Biochemist: What is the target, and where does the binder sit?

Structural biologist: It is a cupin domain-containing protein from Cyanobacteriota. The site spans several strands and neighbouring loops, which a 68-residue helical minibinder meets mainly through its first helix. Every structure and outcome here is computed, with nothing measured.

Biochemist: The target sequence is: MTHPTQLETASNQQVPAAETTPASLSVQLKDQIDYSKPGVTRKVLIKNQTSSFMLMCITAGTVLPEHTAPRNVSLTILEGYGCLTIEDKEVRLEAGVFVYMPANTPHSLRADENLAFLHT

Our first reference, the design to beat, is the starting binder: SLEGLSREERLEEFREDGVNFYGMLEQEGVSEEQIKKWLFKMFKIIVGSDDEELFKRNYEKIRRLRNQ

The two are predicted to dock like this:
């Protein structure tokens, strides 16, 4: 986990979903992808009152079980292969696939190969 | 992959994946009550157990660790 402040190496603190500075951000997402730890890696890019952007990196064989969120969600697949199940429909995931789900839509995800996507 | 993992290794995998799943759900505005329910589903998949007391102990670890 890397970012300018290094807060995550300190004590066991609960960091609120707090306001961040309104600074512009430019980042090459492919440079941030990290499969070195099995399972799920989550890197927060932007979190503020109106926006939530995360890079998700999921190693082959990993499942995010069915869940919902009270916000509209989108996924933009950067690389890899997998399947997103939306209610009872399956969507094959591969680079370039964009998915939008309204709030409260049940979905689950399976990575068939190491999979990375932008989650908003 | 979970094949061949000991119970302790599966618990560690659950805690690591759980921290990130918790964080994702929390960032999306999901309540703690709902997060706990969905992490239990993840626990059943990864650990292969429905032992509620074992889940609760590991869930509390996830809660403490999610901001590290």
């Amino acid at each position: 986990m890397t970012h300018p402040t290094q807060l995550e190496t300190a004590s066991n603190q609960q960091v609120p979903a707090a306001e961040t500075t309104p600074a512009s951000l430019s980042v090459q997402l492919k440079d941030q992808i990290d499969y070195s730890k099995p399972g799920v890696t989550r890197k927060v890019l932007i979190k503020n009152q109106t926006s939530s952007f995360m890079l998700m990196c999921i190693t082959a064989g990993t499942v995010l079980p069915e869940h919902t969120a009270p916000r509209n969600v989108s996924l933009t697949i950067l690389e890899g292969y997998g399947c997103l199940t939306i209610e009872d429909k399956e969507v094959r995931l591969e680079a370039g696939v964009f998915v939008y789900m309204p709030a409260n839509t049940p979905h689950s995800l399976r990575a068939d190969e190491n999979l990375a996507f932008l989650h908003t | 992959s979970l094949e061949g993992l000991s119970r302790e290794e599966r618990l560690e995998e659950f805690r690591e994946d759980g921290v990130n799943f918790y964080g994702m759900l929390e960032q999306e505005g999901v309540s703690e009550e709902q997060i706990k329910k969905w992490l239990f589903k993840m626990f059943k998949i990864i650990v292969g157990s429905d032992d509620e007391e074992l889940f609760k102990r590991n869930y509390e670890k996830i809660r403490r660790l999610r901001n590290q």

What does E13F do in the binder's first helix?

Structural biologist: It is predicted to destabilize the complex. E13 only grazes target P38 and G39, and the phenylalanine variant cannot be placed reliably, so the cause is unclear.

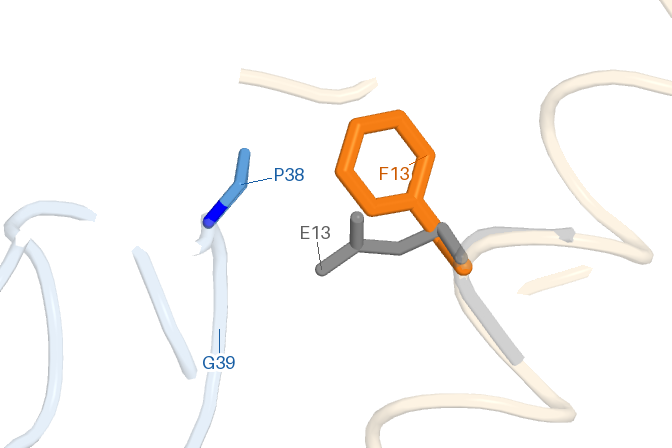
E13F near target P38 and G39, with the old side chain gray, the new one orange and target residues blue. Throughout, dashed lines are the polar contacts of just the one model drawn; the discussion ignores those that don't recur across predictions.

Biochemist: And D17R, a turn further along?

Structural biologist: It is predicted to be tolerated, leaving the reference unchanged. D17 lies against target G39 and V40 and hydrogen-bonds to the V40 backbone. Arginine makes no lasting contact, but the binder shifts, and new interactions, including a hydrogen bond from its G23 backbone to target R42, may compensate.

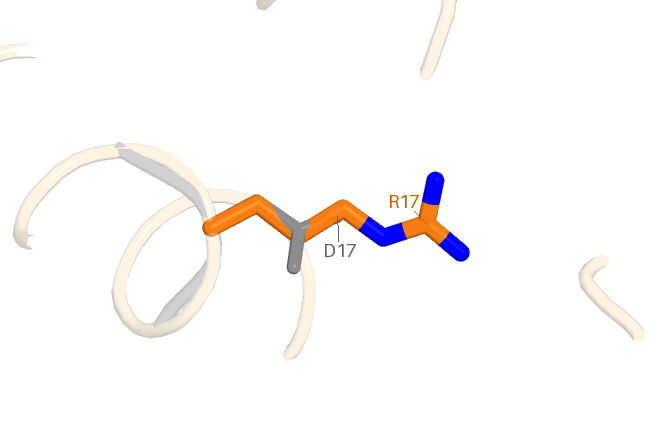
D17R, with the old binder laid onto the new pose.

Biochemist: What about E13R?

Structural biologist: Predicted affinity increases. Arginine rests against target P38, which glutamate only brushes, perhaps because its longer side chain reaches the proline ring better. Binder E28 also gains a hydrogen bond to target H67, though binder F21 trades some contacts. This variant becomes the reference.

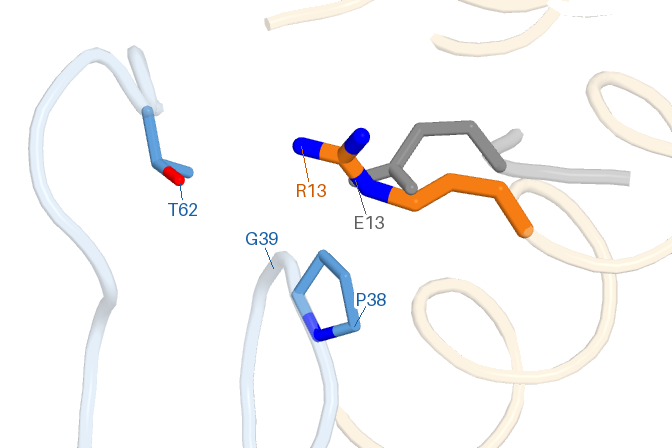
E13R with target P38, G39 and T62.

Biochemist: How does K41Y fare in the second helix?

Structural biologist: It underperforms in silico. K41 sits just within reach of target E66, and tyrosine leaves the binding mode uncertain. Losing a positive charge near that glutamate may matter.

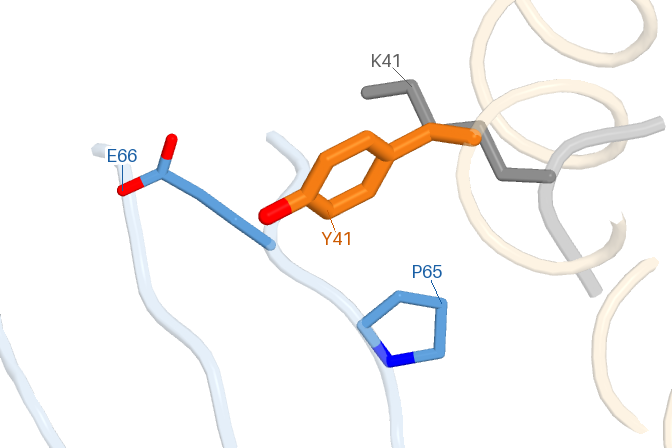
K41Y beside target P65 and E66.

Biochemist: Back in the first helix, what about Q27K?

Structural biologist: The predicted effect is negative. Q27 hydrogen-bonds to target R42 and S52. Lysine fits against target V44, K47, S52 and M54, and its backbone bonds to R71, but both original bonds disappear. It probably misses glutamine's ability to accept a hydrogen bond, while adding charge to an already positive patch.

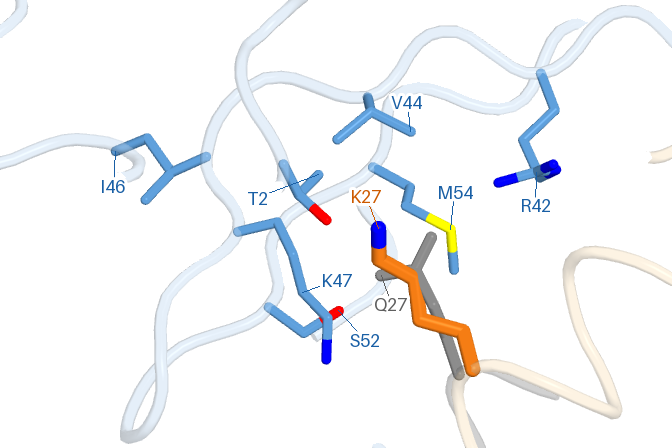
Q27K among target R42, V44, K47, S52 and M54.

Biochemist: And N20K, in the same helix?

Structural biologist: It is predicted to be severely damaging. N20 nestles along target V40, T41 and R42, hydrogen-bonding to the backbone of V40 and R42. Lysine yields no dependable pose, suggesting that a long, charged chain cannot replace a short amide against this strand.

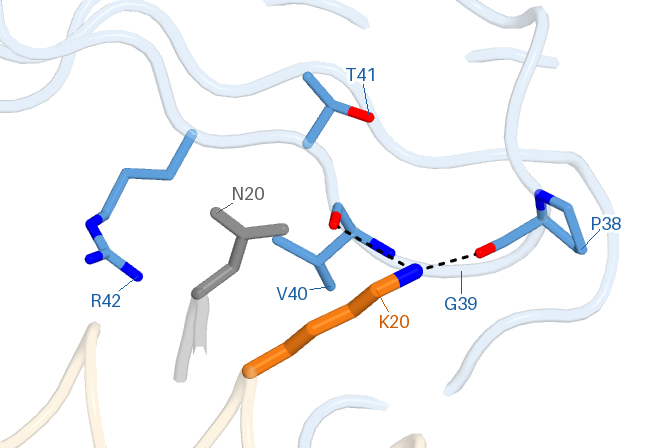
N20K with target V40, T41 and R42.

Biochemist: What happens with D17L?

Structural biologist: Predicted affinity decreases. Leucine gives up aspartate's contact with target G39 and its bond to the V40 backbone, merely skimming P65. A nonpolar side chain cannot make that bond, and here nothing seems to compensate.

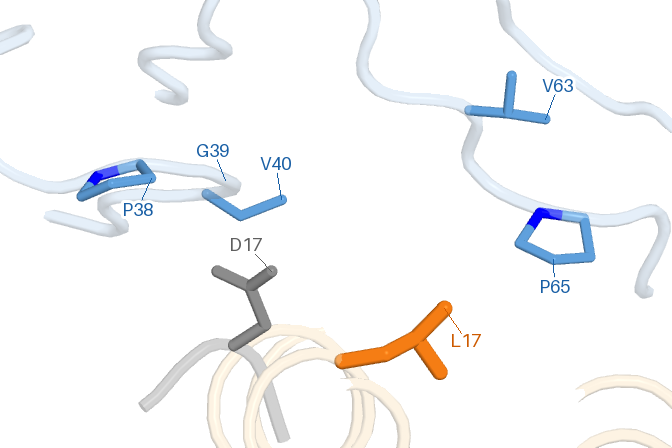
D17L near target G39, V40 and P65.

Biochemist: How about N20Y?

Structural biologist: It is predicted to destabilize the complex greatly. Asparagine's bonds to the target backbone give way to an unreliable model, possibly because tyrosine is too large to lie so close to the strand.

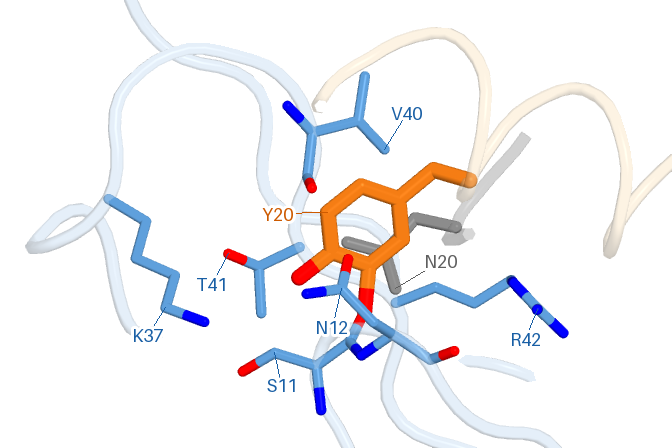
N20Y with target K37, V40, T41 and R42.

Biochemist: What does R13W do?

Structural biologist: It underperforms in silico. Both side chains meet target P38, so that contact alone cannot explain arginine's advantage. Binder E28 loses its bond to target H67 and its contact with V73, which may contribute.

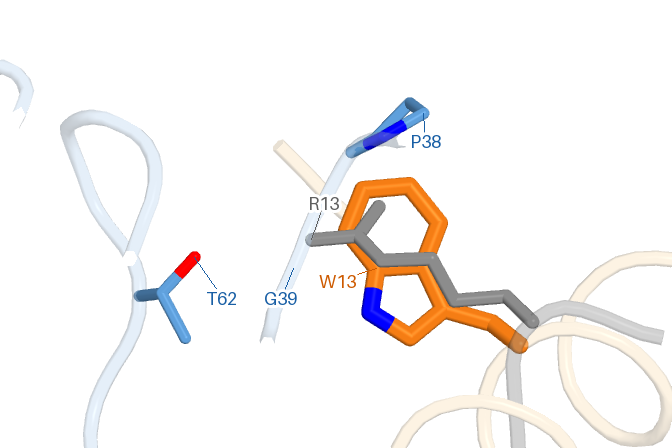
R13W beside target P38, G39 and T62.

Biochemist: And L25N, late in the first helix?

Structural biologist: The predicted effect is negative. Leucine leans on target H67, whereas asparagine hardly reaches H67 and T68, and the bond from binder E28 to H67 is lost. The histidine ring appears to favor a nonpolar neighbour here.

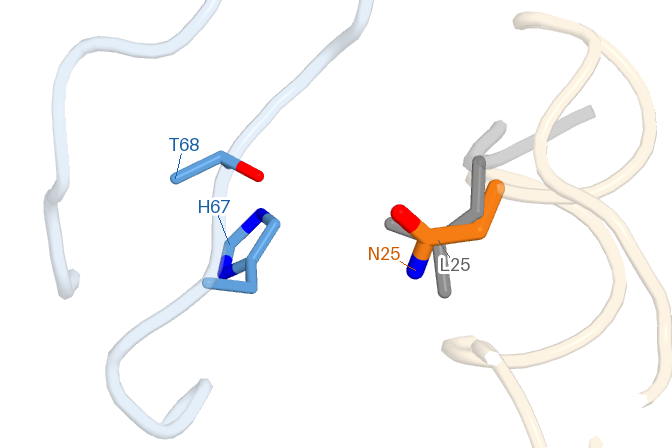
L25N with target H67 and T68.

Biochemist: What about G23D, in that helix too?

Structural biologist: Predicted affinity decreases. Glycine scarcely meets target R42, and aspartate forms a salt bridge with it. However, binder N20 loses contact with target V40 and T41, and binder Q27 with target M54. The ion pair may cost more in surrounding fit than it returns.

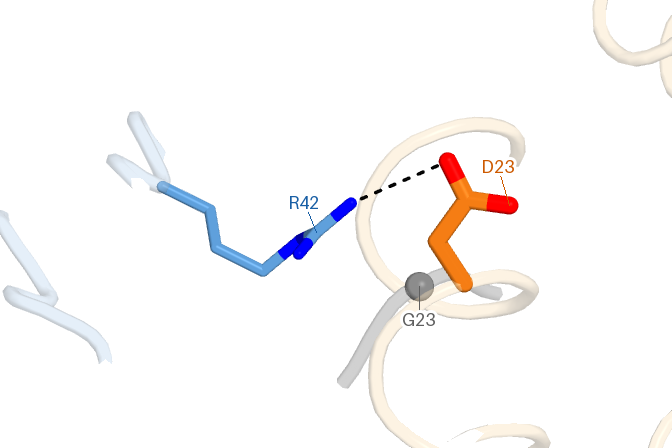
G23D beside target R42.

Biochemist: In the third helix, how does R66Y fare?

Structural biologist: It is predicted to be advantageous, and joins E13R in the reference. R66 has no persistent target contact, and tyrosine only brushes target R42 and K47. The benefit may be indirect: binder E26 gains a salt bridge to K47, and a positive charge is removed near a basic patch.

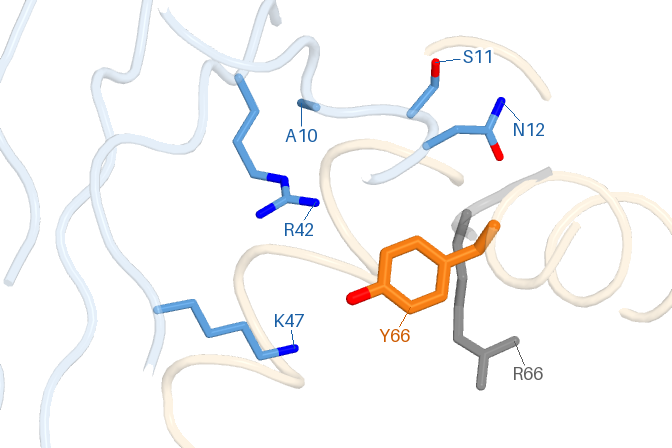
R66Y near target R42 and K47.

Biochemist: And M24I, in the first helix?

Structural biologist: It is predicted to be damaging. Both residues sit against target M54 and M56, so direct contacts explain little. Binder N20 loses its contact with target T41, hinting that branched isoleucine fits less easily than flexible methionine.

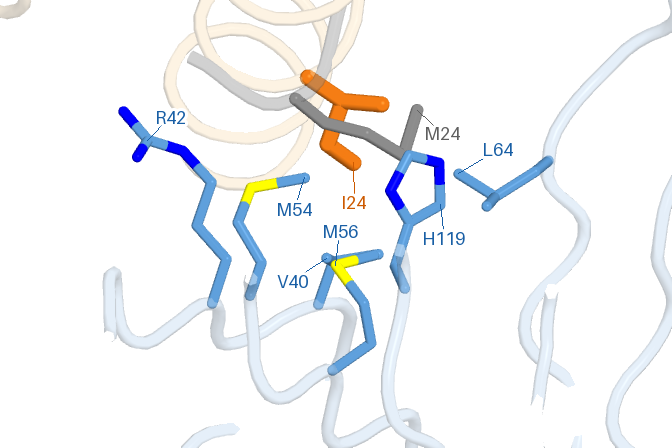
M24I among target M54, M56, L64 and H119.

Biochemist: What comes of D17Q?

Structural biologist: Predicted affinity decreases sharply. Glutamine still touches target G39 but loses V40 and the backbone hydrogen bond. Aspartate's short reach probably suits this pose, although the contacts do not explain why the penalty is so large.

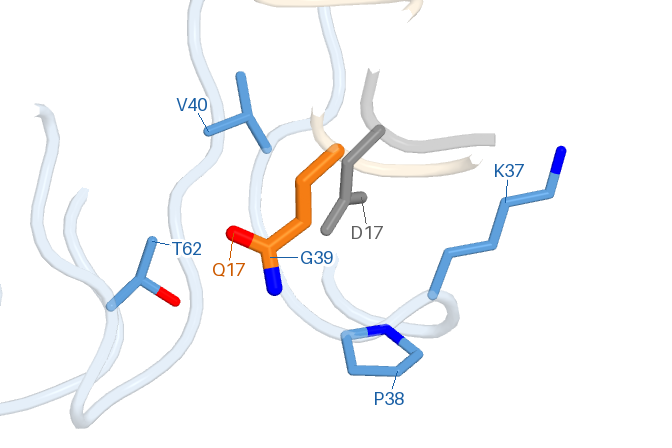
D17Q with target P38, G39 and V40.

Biochemist: What about W38T, in the second helix?

Structural biologist: It is predicted to stabilize the complex greatly, and is carried into the reference. Tryptophan covers target L64, P65 and H67 and hydrogen-bonds to the P65 backbone. Threonine keeps only H67, while binder I45 now reaches target V63. Removing bulk may let the second helix settle better against the target.

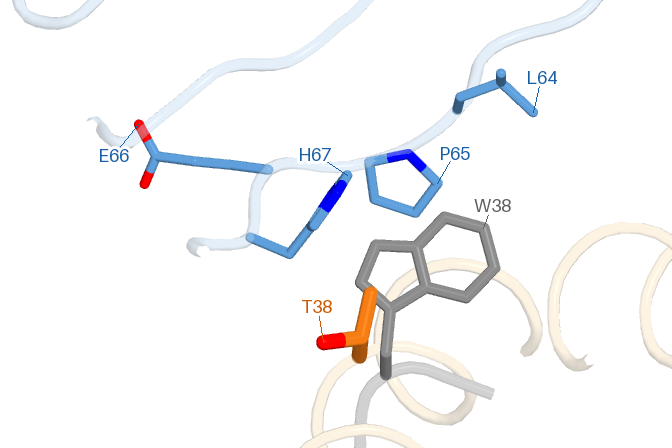
W38T beside target L64, P65, E66 and H67.

Biochemist: How does L25D fare?

Structural biologist: The predicted effect is strongly negative. Leucine rests on target H67, but with aspartate no trustworthy pose emerges. As with asparagine, nonpolar surface is lost, and burying a charge would plausibly add to the cost.

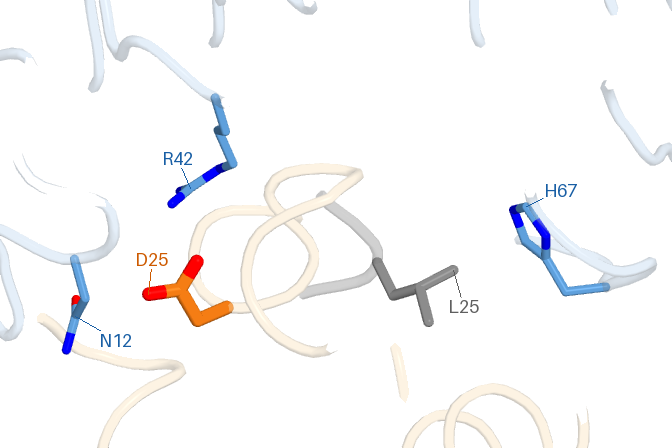
L25D laid onto the earlier design's pose, with target N12, R42 and H67.

Biochemist: And N20H?

Structural biologist: Predicted affinity is essentially unchanged, so the reference keeps asparagine. Histidine preserves the contacts with target V40, T41 and R42, exchanging the V40 backbone bond for bonds to target K37 and the R42 backbone. Its compact, polar ring seems able to stand in for the amide.

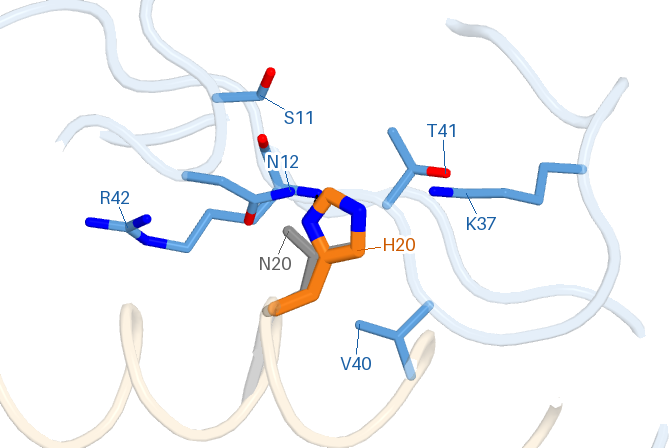
N20H with target K37, V40, T41 and R42.

Biochemist: What does G29A do, in the loop after the first helix?

Structural biologist: It is predicted to be tolerated, with no clear gain, so glycine stays. Alanine makes fuller contact with target P70 and R71, but the extra methyl group apparently adds little.

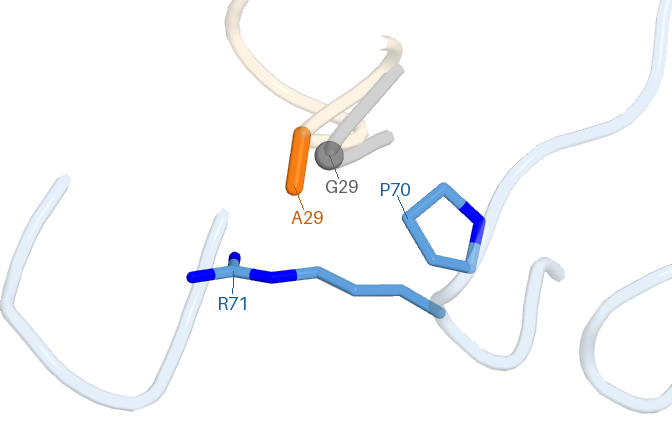
G29A beside target P70 and R71.

Biochemist: Which design is best overall?

Structural biologist: The variant carrying E13R, W38T and R66Y, which far outperforms the start in silico and has a confidently predicted interface: SLEGLSREERLERFREDGVNFYGMLEQEGVSEEQIKKTLFKMFKIIVGSDDEELFKRNYEKIRRLYNQ

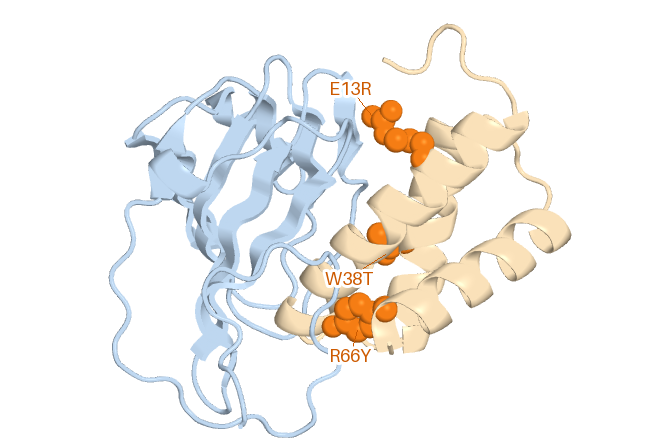
The final complex, with the target pale blue, the binder pale orange and side chains that differ from the start as orange spheres.

Biochemist: So what does this target want from a binder?

Structural biologist: The predictions favor a first helix combining well-placed polar groups with a nonpolar face. Binder D17 and a compact polar residue at 20, asparagine or histidine, bond to the target backbone around V40. Binder F21, M24 and L25 cover target M54, M56, L64, P65 and H67. Further along, binder E26 pairs with target K47, Q27 bonds to target R42 and S52, and E28 to target H67 and H119.

Around this core, they favor arginine at binder position 13, tyrosine at 66 and especially threonine over tryptophan at 38, with binder K41, M42 and I45 lining target V63, P65 and E66.

They disfavor lysine or tyrosine at binder position 20, leucine or glutamine at 17, and asparagine or aspartate at 25. Large aromatics at 13, aspartate at 23, isoleucine at 24, lysine at 27 and tyrosine at 41 also lower predicted affinity. An added contact, even a salt bridge, seems to matter less than how the whole interface fits.